# Side-chain swaps in a minibinder for an acyl carrier protein

The target is an acyl carrier protein from Parasutterella excrementihominis.

Target sequence: MKQYTREEIYNEVVGIMNKLFEIPTDEITSESKLMDDLDLDSIDAVEMIVQLQKMTGKRIQPEQFQSVRTVNDVVDVLEKLLNENNQKN

Starting minibinder: PREEIRRLFERRIDFAREVDDPDLLEIFSVFMSQELERILRRFGDDLDEEERDEIKEVIEKIAEYDPDDDKDELIDYIEIIERIVLKDDD

Backbone model:
């Protein structure tokens, strides 16, 4: 069974933000607020979700992102998503 | 700043029209509601209490948007806020 470490998930999220939005990776922390600190808008958020779905091969449900504010919140959602599927296998 | 705000709203409306995936549209509506609350805080000084309350009610409808509903309802909500913020007649 493949499990993703939290560090692996964080690095992928940061890489997507750098690649899609040209945010320097050294300016991103787990406490960075997506909109307030990183200047992402609502369209950017959707584009990020599309890339996260491609990365994971998993469908992200809207209620999973309802309370997302920070990079750490994104990592939390992905960690649950990737690790919950292990029980089905 | 007024023309920049108008372009901001129109870009979101165009984006909503282009998104066919109902899950992505619902995700968009959640983040859009957060973005609109920030806009209200930054640009709401010129609005009276009734206008601000109206915007807050519409923001809640955007946040609770059900993608099984007509997408035009979401777009209508965004346009209502645009008109109030820009003080457009309608």
């Amino acid at each position: 069974m493949k499990q993703y470490t939290r560090e692996e998930i964080y690095n992928e999220v940061v890489g997507i933000m750098n690649k899609l939005f040209e945010i320097p990776t050294d300016e991103i922390t787990s406490e960075s607020k997506l909109m307030d600190d990183l200047d992402l808008d609502s369209i950017d958020a959707v584009e990020m979700i599309v890339q996260l779905q491609k990365m994971t091969g998993k469908r992200i449900q809207p209620e999973q992102f309802q309370s997302v504010r920070t990079v750490n919140d994104v990592v939390d959602v992905l960690e649950k998503l990737l690790n919950e599927n292990n029980q089905k296998n | 700043p007024r023309e920049e705000i108008r372009r901001l709203f129109e870009r979101r409306i165009d984006f909503a029209r282009e998104v066919d995936d109902p899950d992505l549209l619902e995700i968009f509506s959640v983040f859009m509601s957060q973005e609109l609350e920030r806009i209200l805080r930054r640009f709401g000084d010129d609005l009276d209490e009734e206008e601000r309350d109206e915007i807050k009610e519409v923001i809640e409808k955007i946040a609770e948007y059900d993608p099984d509903d007509d997408k035009d309802e979401l777009i209508d909500y965004i346009e209502i806020i645009e008109r109030i913020v820009l003080k457009d007649d309608d």

All structures and binding outcomes here are computed predictions, not measurements.

## Helix 2 and the neighboring helix 1

The first candidate carries I27->L, in binder helix 2, where isoleucine rests against target I49 and P62. Incorporating I27->L is predicted to leave affinity about the same, so the starting design remains the parent. Leucine additionally reaches target V46 and F65, while binder L24 loses V46. This hydrophobic patch appears to accept either isomer.

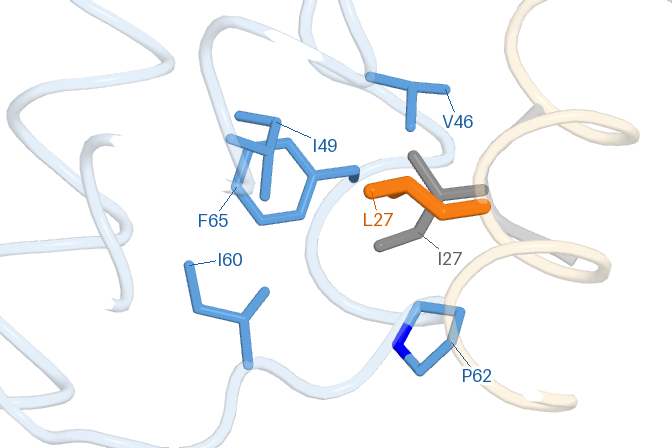
I27->L near target V46, I49, P62 and F65, with the old side chain gray, the new one orange and target residues blue. The close-ups each come from a single predicted structure, whose polar contacts are dashed; the text goes by what most predictions agree on, which may be fewer bonds.

R11->V/E26->F/E35->G spans both helices. In the parent, R11 lies against target I43, E26 touches P62, and E35 sits beside D41 and hydrogen-bonds to the side chain and backbone of S42. The predicted binding outlook is negative. F26 meets target P62 and Q66, but V11 only grazes I43, and glycine gives up the S42 bonds. Those losses, along with glycine's poor helix propensity, may outweigh the added packing.

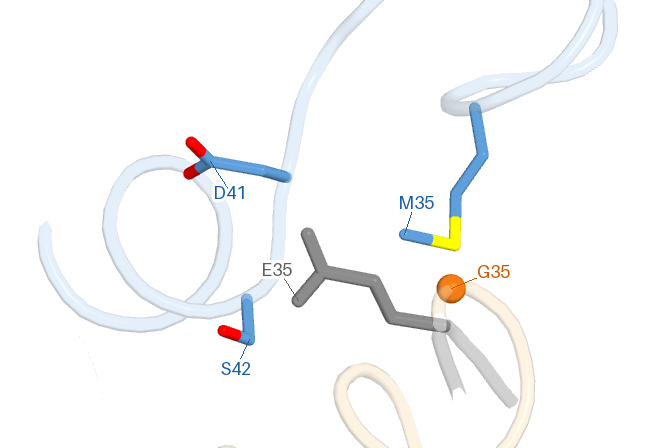
E35->G near target M35, D41 and S42.

F15->L/E35->Q replaces the helix 1 ring covering target I43 and V46, and the glutamate bonded to target S42. With these swaps, modelled binding weakens greatly. The binder shifts: L15 meets target E47, and Q35 hydrogen-bonds to D41 and touches I43. Removing a negative charge beside target D41 might seem helpful, but it apparently cannot offset losing the ring and the S42 bonds.

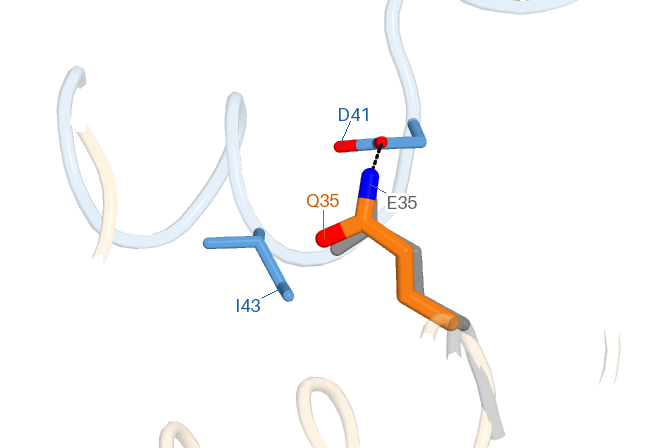
E35->Q near target D41 and I43, with the old binder overlaid on the new pose.

E26->R/I27->L/R38->V lies wholly in helix 2. E26 touches target P62, I27 touches I49 and P62, and R38 contacts M35 and forms a salt bridge with D36. Against the target, this set makes for a better predicted binder, and it becomes the parent. R26 keeps P62 and pairs with target E63, L27 again reaches V46 and F65, and V38 makes little contact. Since I27->L is neutral alone, the new charge pair is a plausible contributor, though it is not tested separately.

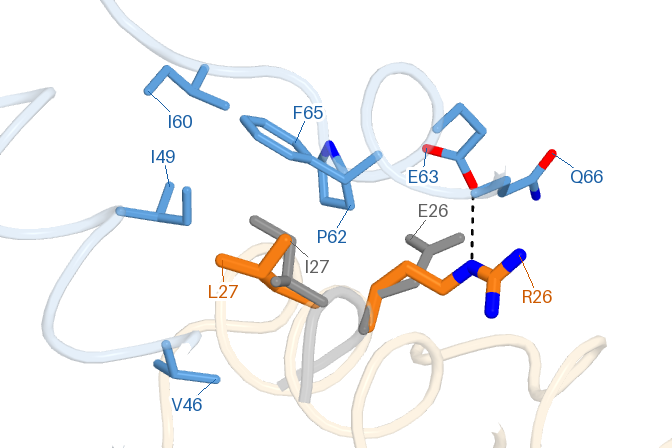
I27->L and E26->R near target V46, I49, P62, E63 and F65.

## Around target D41 and S42, and beyond

R12->L/F15->M alters helix 1, where R12 forms a salt bridge with target D41 and F15 covers I43 and V46. For this pair, the computed binding verdict is strongly unfavorable. No reliable binding arrangement emerges, so new contacts cannot be assigned. Losing a charge pair and a rigid ring together may leave this helix poorly anchored.

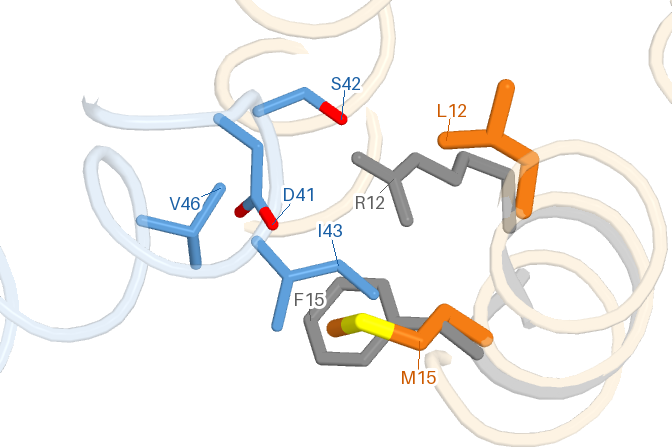
F15->M and R12->L near target D41, I43 and V46, with the variant overlaid on the parent's pose.

In V30->F/E35->H, the outgoing valine touches target F65 and Q66, and the glutamate bonds to S42 between M35 and D41. Incorporating these helix 2 swaps is expected to reduce affinity. F30 lies against target P62, E63 and Q66 but leaves F65, while H35 keeps the backbone bond to S42 and loses the side-chain one. Either ring may fit less well than the residue it replaces.

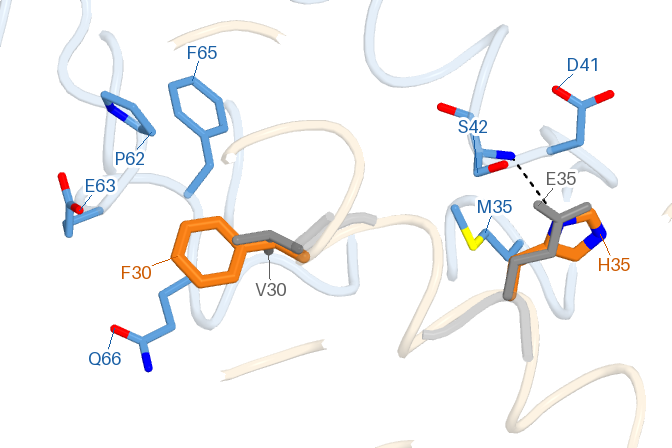
E35->H and V30->F near target D41, S42, P62, F65 and Q66.

E64->S changes a binder helix 3 residue with no lasting target contact. The predicted binding outlook is neutral, and the parent stays. Serine also remains clear of the target, which probably explains the indifference.

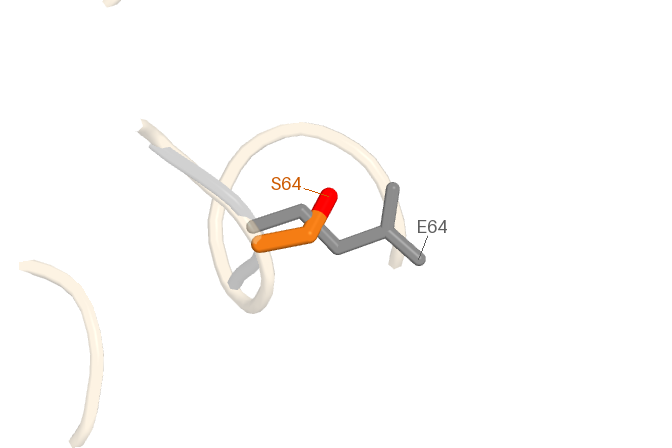
E64->S, with no target residue near enough to show.

M32->I/E35->M/R41->S changes three helix 2 residues: M32 touches target S42, E35 hydrogen-bonds to it, and binder R41 pairs with target D36. With this set, predicted binding weakens sharply. I32 still touches target S42, but the new methionine meets only the target's M35, and binder S41 has no stable contact. Stripping polar partners from this polar, acidic stretch is the likely cost.

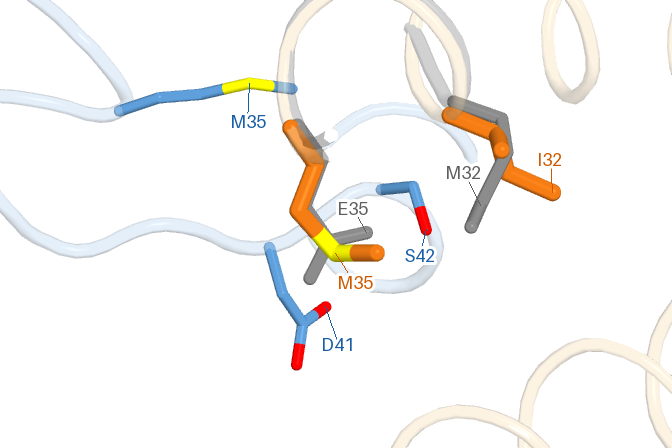
E35->M and M32->I near target M35, D41 and S42.

## Aromatic positions along the interface

D23->E/F31->Y/E35->Y also falls in helix 2. D23 pairs with target R59 and touches P62, F31 nestles among M35, S42, A45, I49 and F65, and E35 bonds to S42. Against the target, these swaps make for a far worse binder in the predictions. The candidate has no dependable modelled position. A hydroxyl in the largely nonpolar pocket, or a bulky ring at 35, could be responsible.

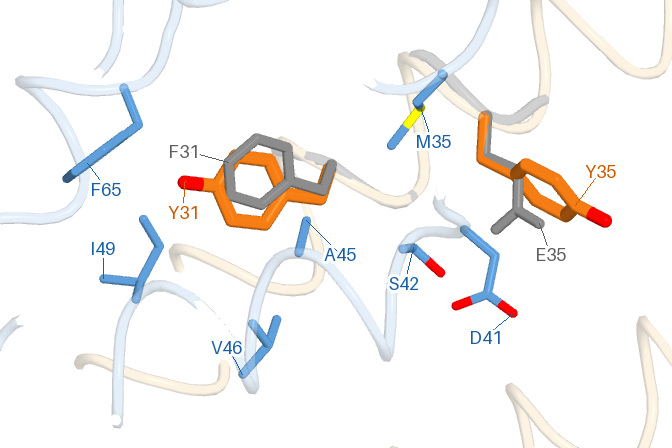
F31->Y and E35->Y near target M35, S42, A45, I49 and F65, with the variant overlaid on the parent's pose.

R26->K/F31->W replaces the arginine paired with target E63 and the phenylalanine in that same pocket. Here the computed binding verdict is unfavorable. K26 keeps target P62 but loses the salt bridge, and W31 gains target L34 while leaving I49 and F65. Binder Q34 also loses its hold on target V68 and R69. Lysine may fall short of E63, and the larger ring seems to sit differently in the pocket.

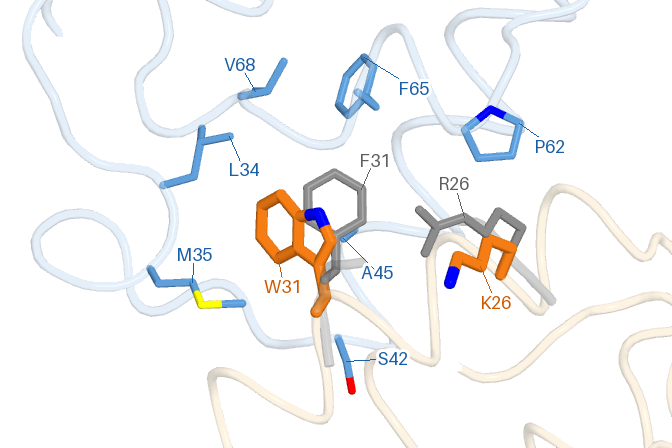
F31->W and R26->K near target L34, M35, A45, P62 and F65.

F15->M/L24->F/F28->T rearranges the hydrophobic face: F15 covers target I43 and V46, L24 touches V50, and F28 lies over S42 and V46. Incorporating these swaps is predicted to reduce affinity greatly. M15 retains only target I43, F24 trades V50 for V46, and T28 scarcely reaches the target. The added ring probably cannot replace the coverage of the two removed.

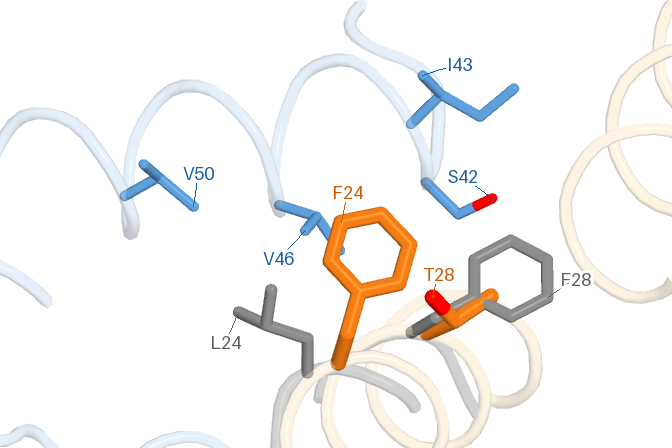
F28->T and L24->F near target S42, I43, V46 and V50.

D23->Y replaces the aspartate near the start of helix 2 that pairs with target R59 and touches P62. The modelled binding outlook is positive, and this candidate becomes the parent. Y23 lies against target Q53, I60 and P62, and hydrogen-bonds to Q53 and the I60 backbone. As a lone swap, it earns the credit. A ring tipped with a hydroxyl supplies both packing and polar bonds, which apparently outweigh the lost salt bridge.

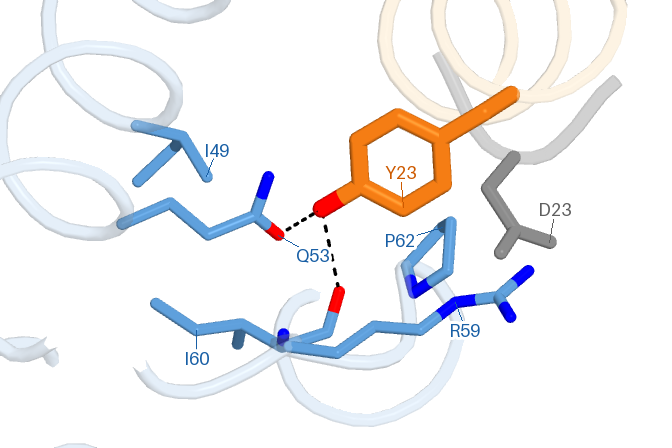
D23->Y near target Q53, R59, I60 and P62.

F28->N/F31->T/E35->F changes successive turns of helix 2, where F28 now touches only target S42, F31 fills its pocket, and E35 bonds to S42. With these swaps, computed binding weakens. N28 makes only glancing contact, and T31 bonds to the target S42 backbone but loses M35 and I49. F35 keeps the glutamate's neighbors without its hydrogen bonds. An underfilled pocket and the lost bonds are both plausible causes.

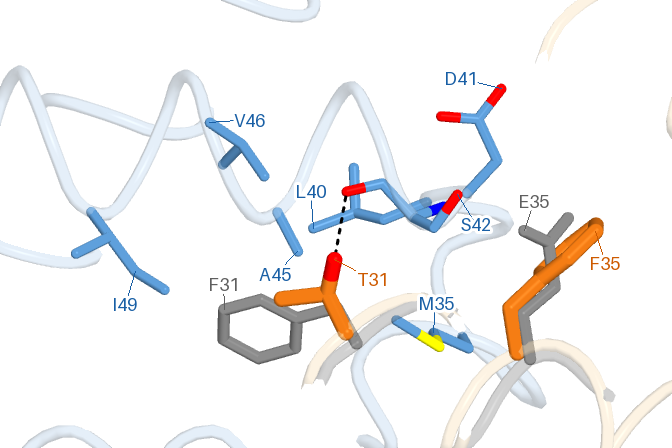
F31->T and E35->F near target M35, D41, S42, A45 and I49.

M32->N/Q34->F/E35->L involves the same helix. M32 and E35 both contact target S42, while Q34 touches M35 and R69 and bonds to the backbone of F65 and Q66. Against the target, this set makes for a much worse predicted binder. N32 gains a hydrogen bond to target S42, but F34 and L35 offer only packing, and binder R42 loses its salt bridge with target D39. Nonpolar side chains seem poor substitutes where the target offers backbone groups for bonding.

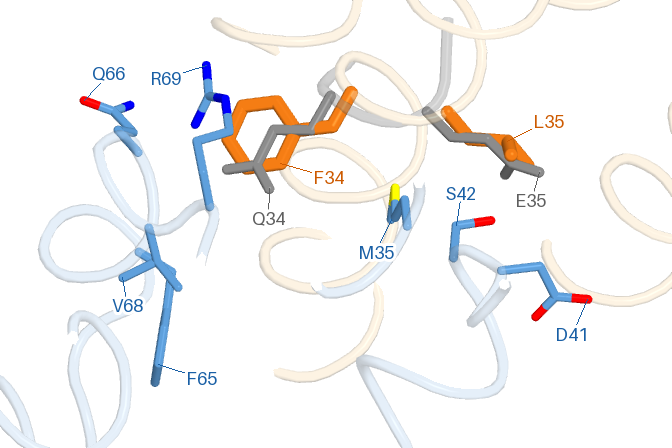
Q34->F and E35->L near target M35, S42, F65, Q66 and R69.

## Helix 1 and the outer surface

P1->S/R12->K changes the N-terminal proline, which has no persistent target contact, and the helix 1 arginine paired with target D41. For this pair, the predicted binding verdict is favorable, and it becomes the parent. K12 keeps the salt bridge and also touches target I43, while S1 stays clear. Lysine may fit slightly differently here, but the contacts explain little and neither swap is tested alone.

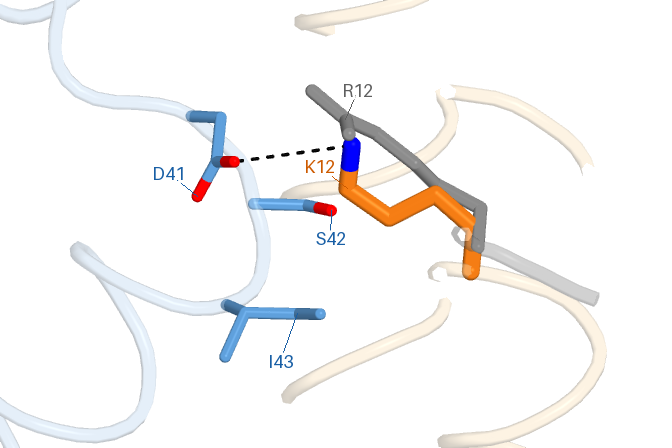
R12->K near target D41, S42 and I43.

R6->E/E57->A/E64->S changes one residue in binder helix 1 and two in helix 3, none in sustained contact with the target. Incorporating them is expected to leave affinity essentially unchanged, so they are not kept. The replacements also stay off the interface, consistent with the result for E64->S alone.

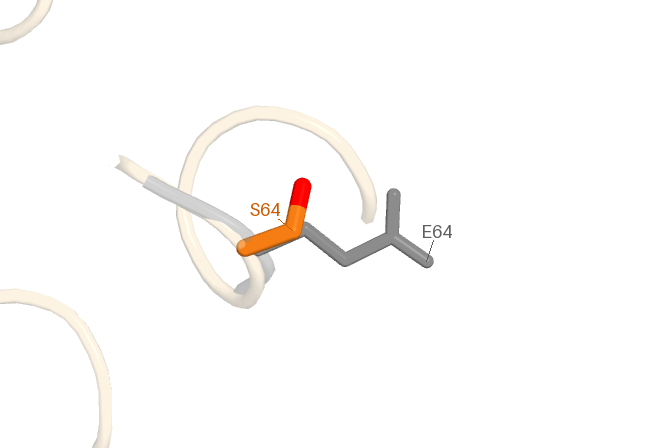
E64->S, with no target residue within drawing range.

## The resulting interface

The best design carries P1->S/R12->K/D23->Y/E26->R/I27->L/R38->V. Its predicted binding is far better than that of the starting design, and its interface is modelled with confidence.

Final sequence: SREEIRRLFERKIDFAREVDDPYLLRLFSVFMSQELEVILRRFGDDLDEEERDEIKEVIEKIAEYDPDDDKDELIDYIEIIERIVLKDDD

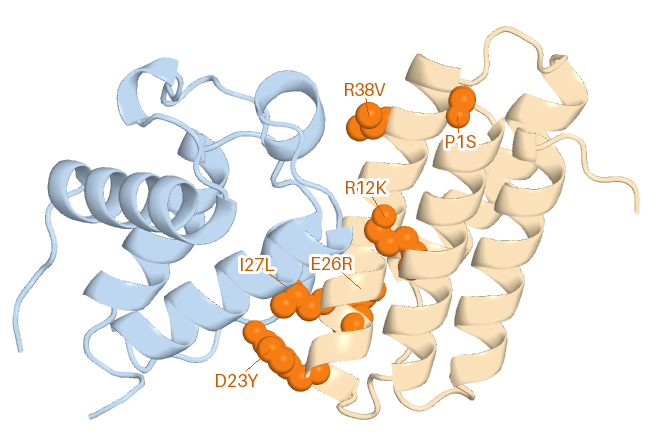
The final complex, with the target pale blue, the binder pale orange and side chains that differ from the start as orange spheres.

The predictions favor a hydrophobic center on binder helix 2: phenylalanine at 31 among target M35, A45, I49 and F65, leucine or isoleucine at 27, and a compact valine at 30. They also favor keeping binder F15 over target I43 and F28 over S42. Tyrosine at 23, packing and hydrogen-bonding around target Q53 and I60, is the only gain traced to a single swap.

Around that center, the predictions favor positive binder residues facing target acids: K12 for D41, R26 for E63, R41 for D36 and R42 for D39. They also favor hydrogen-bonding side chains, with Q34 addressing the target backbone near F65 and E35 holding target S42 despite the like charge of nearby D41.

The changes to avoid are shrinking the rings at 15 and 28, resizing the one at 31, and replacing Q34 or E35. Every such candidate has weaker predicted binding, although each carries several swaps, so the individual costs remain uncertain. The swaps tried in helix 3, away from the interface, offer no predicted benefit.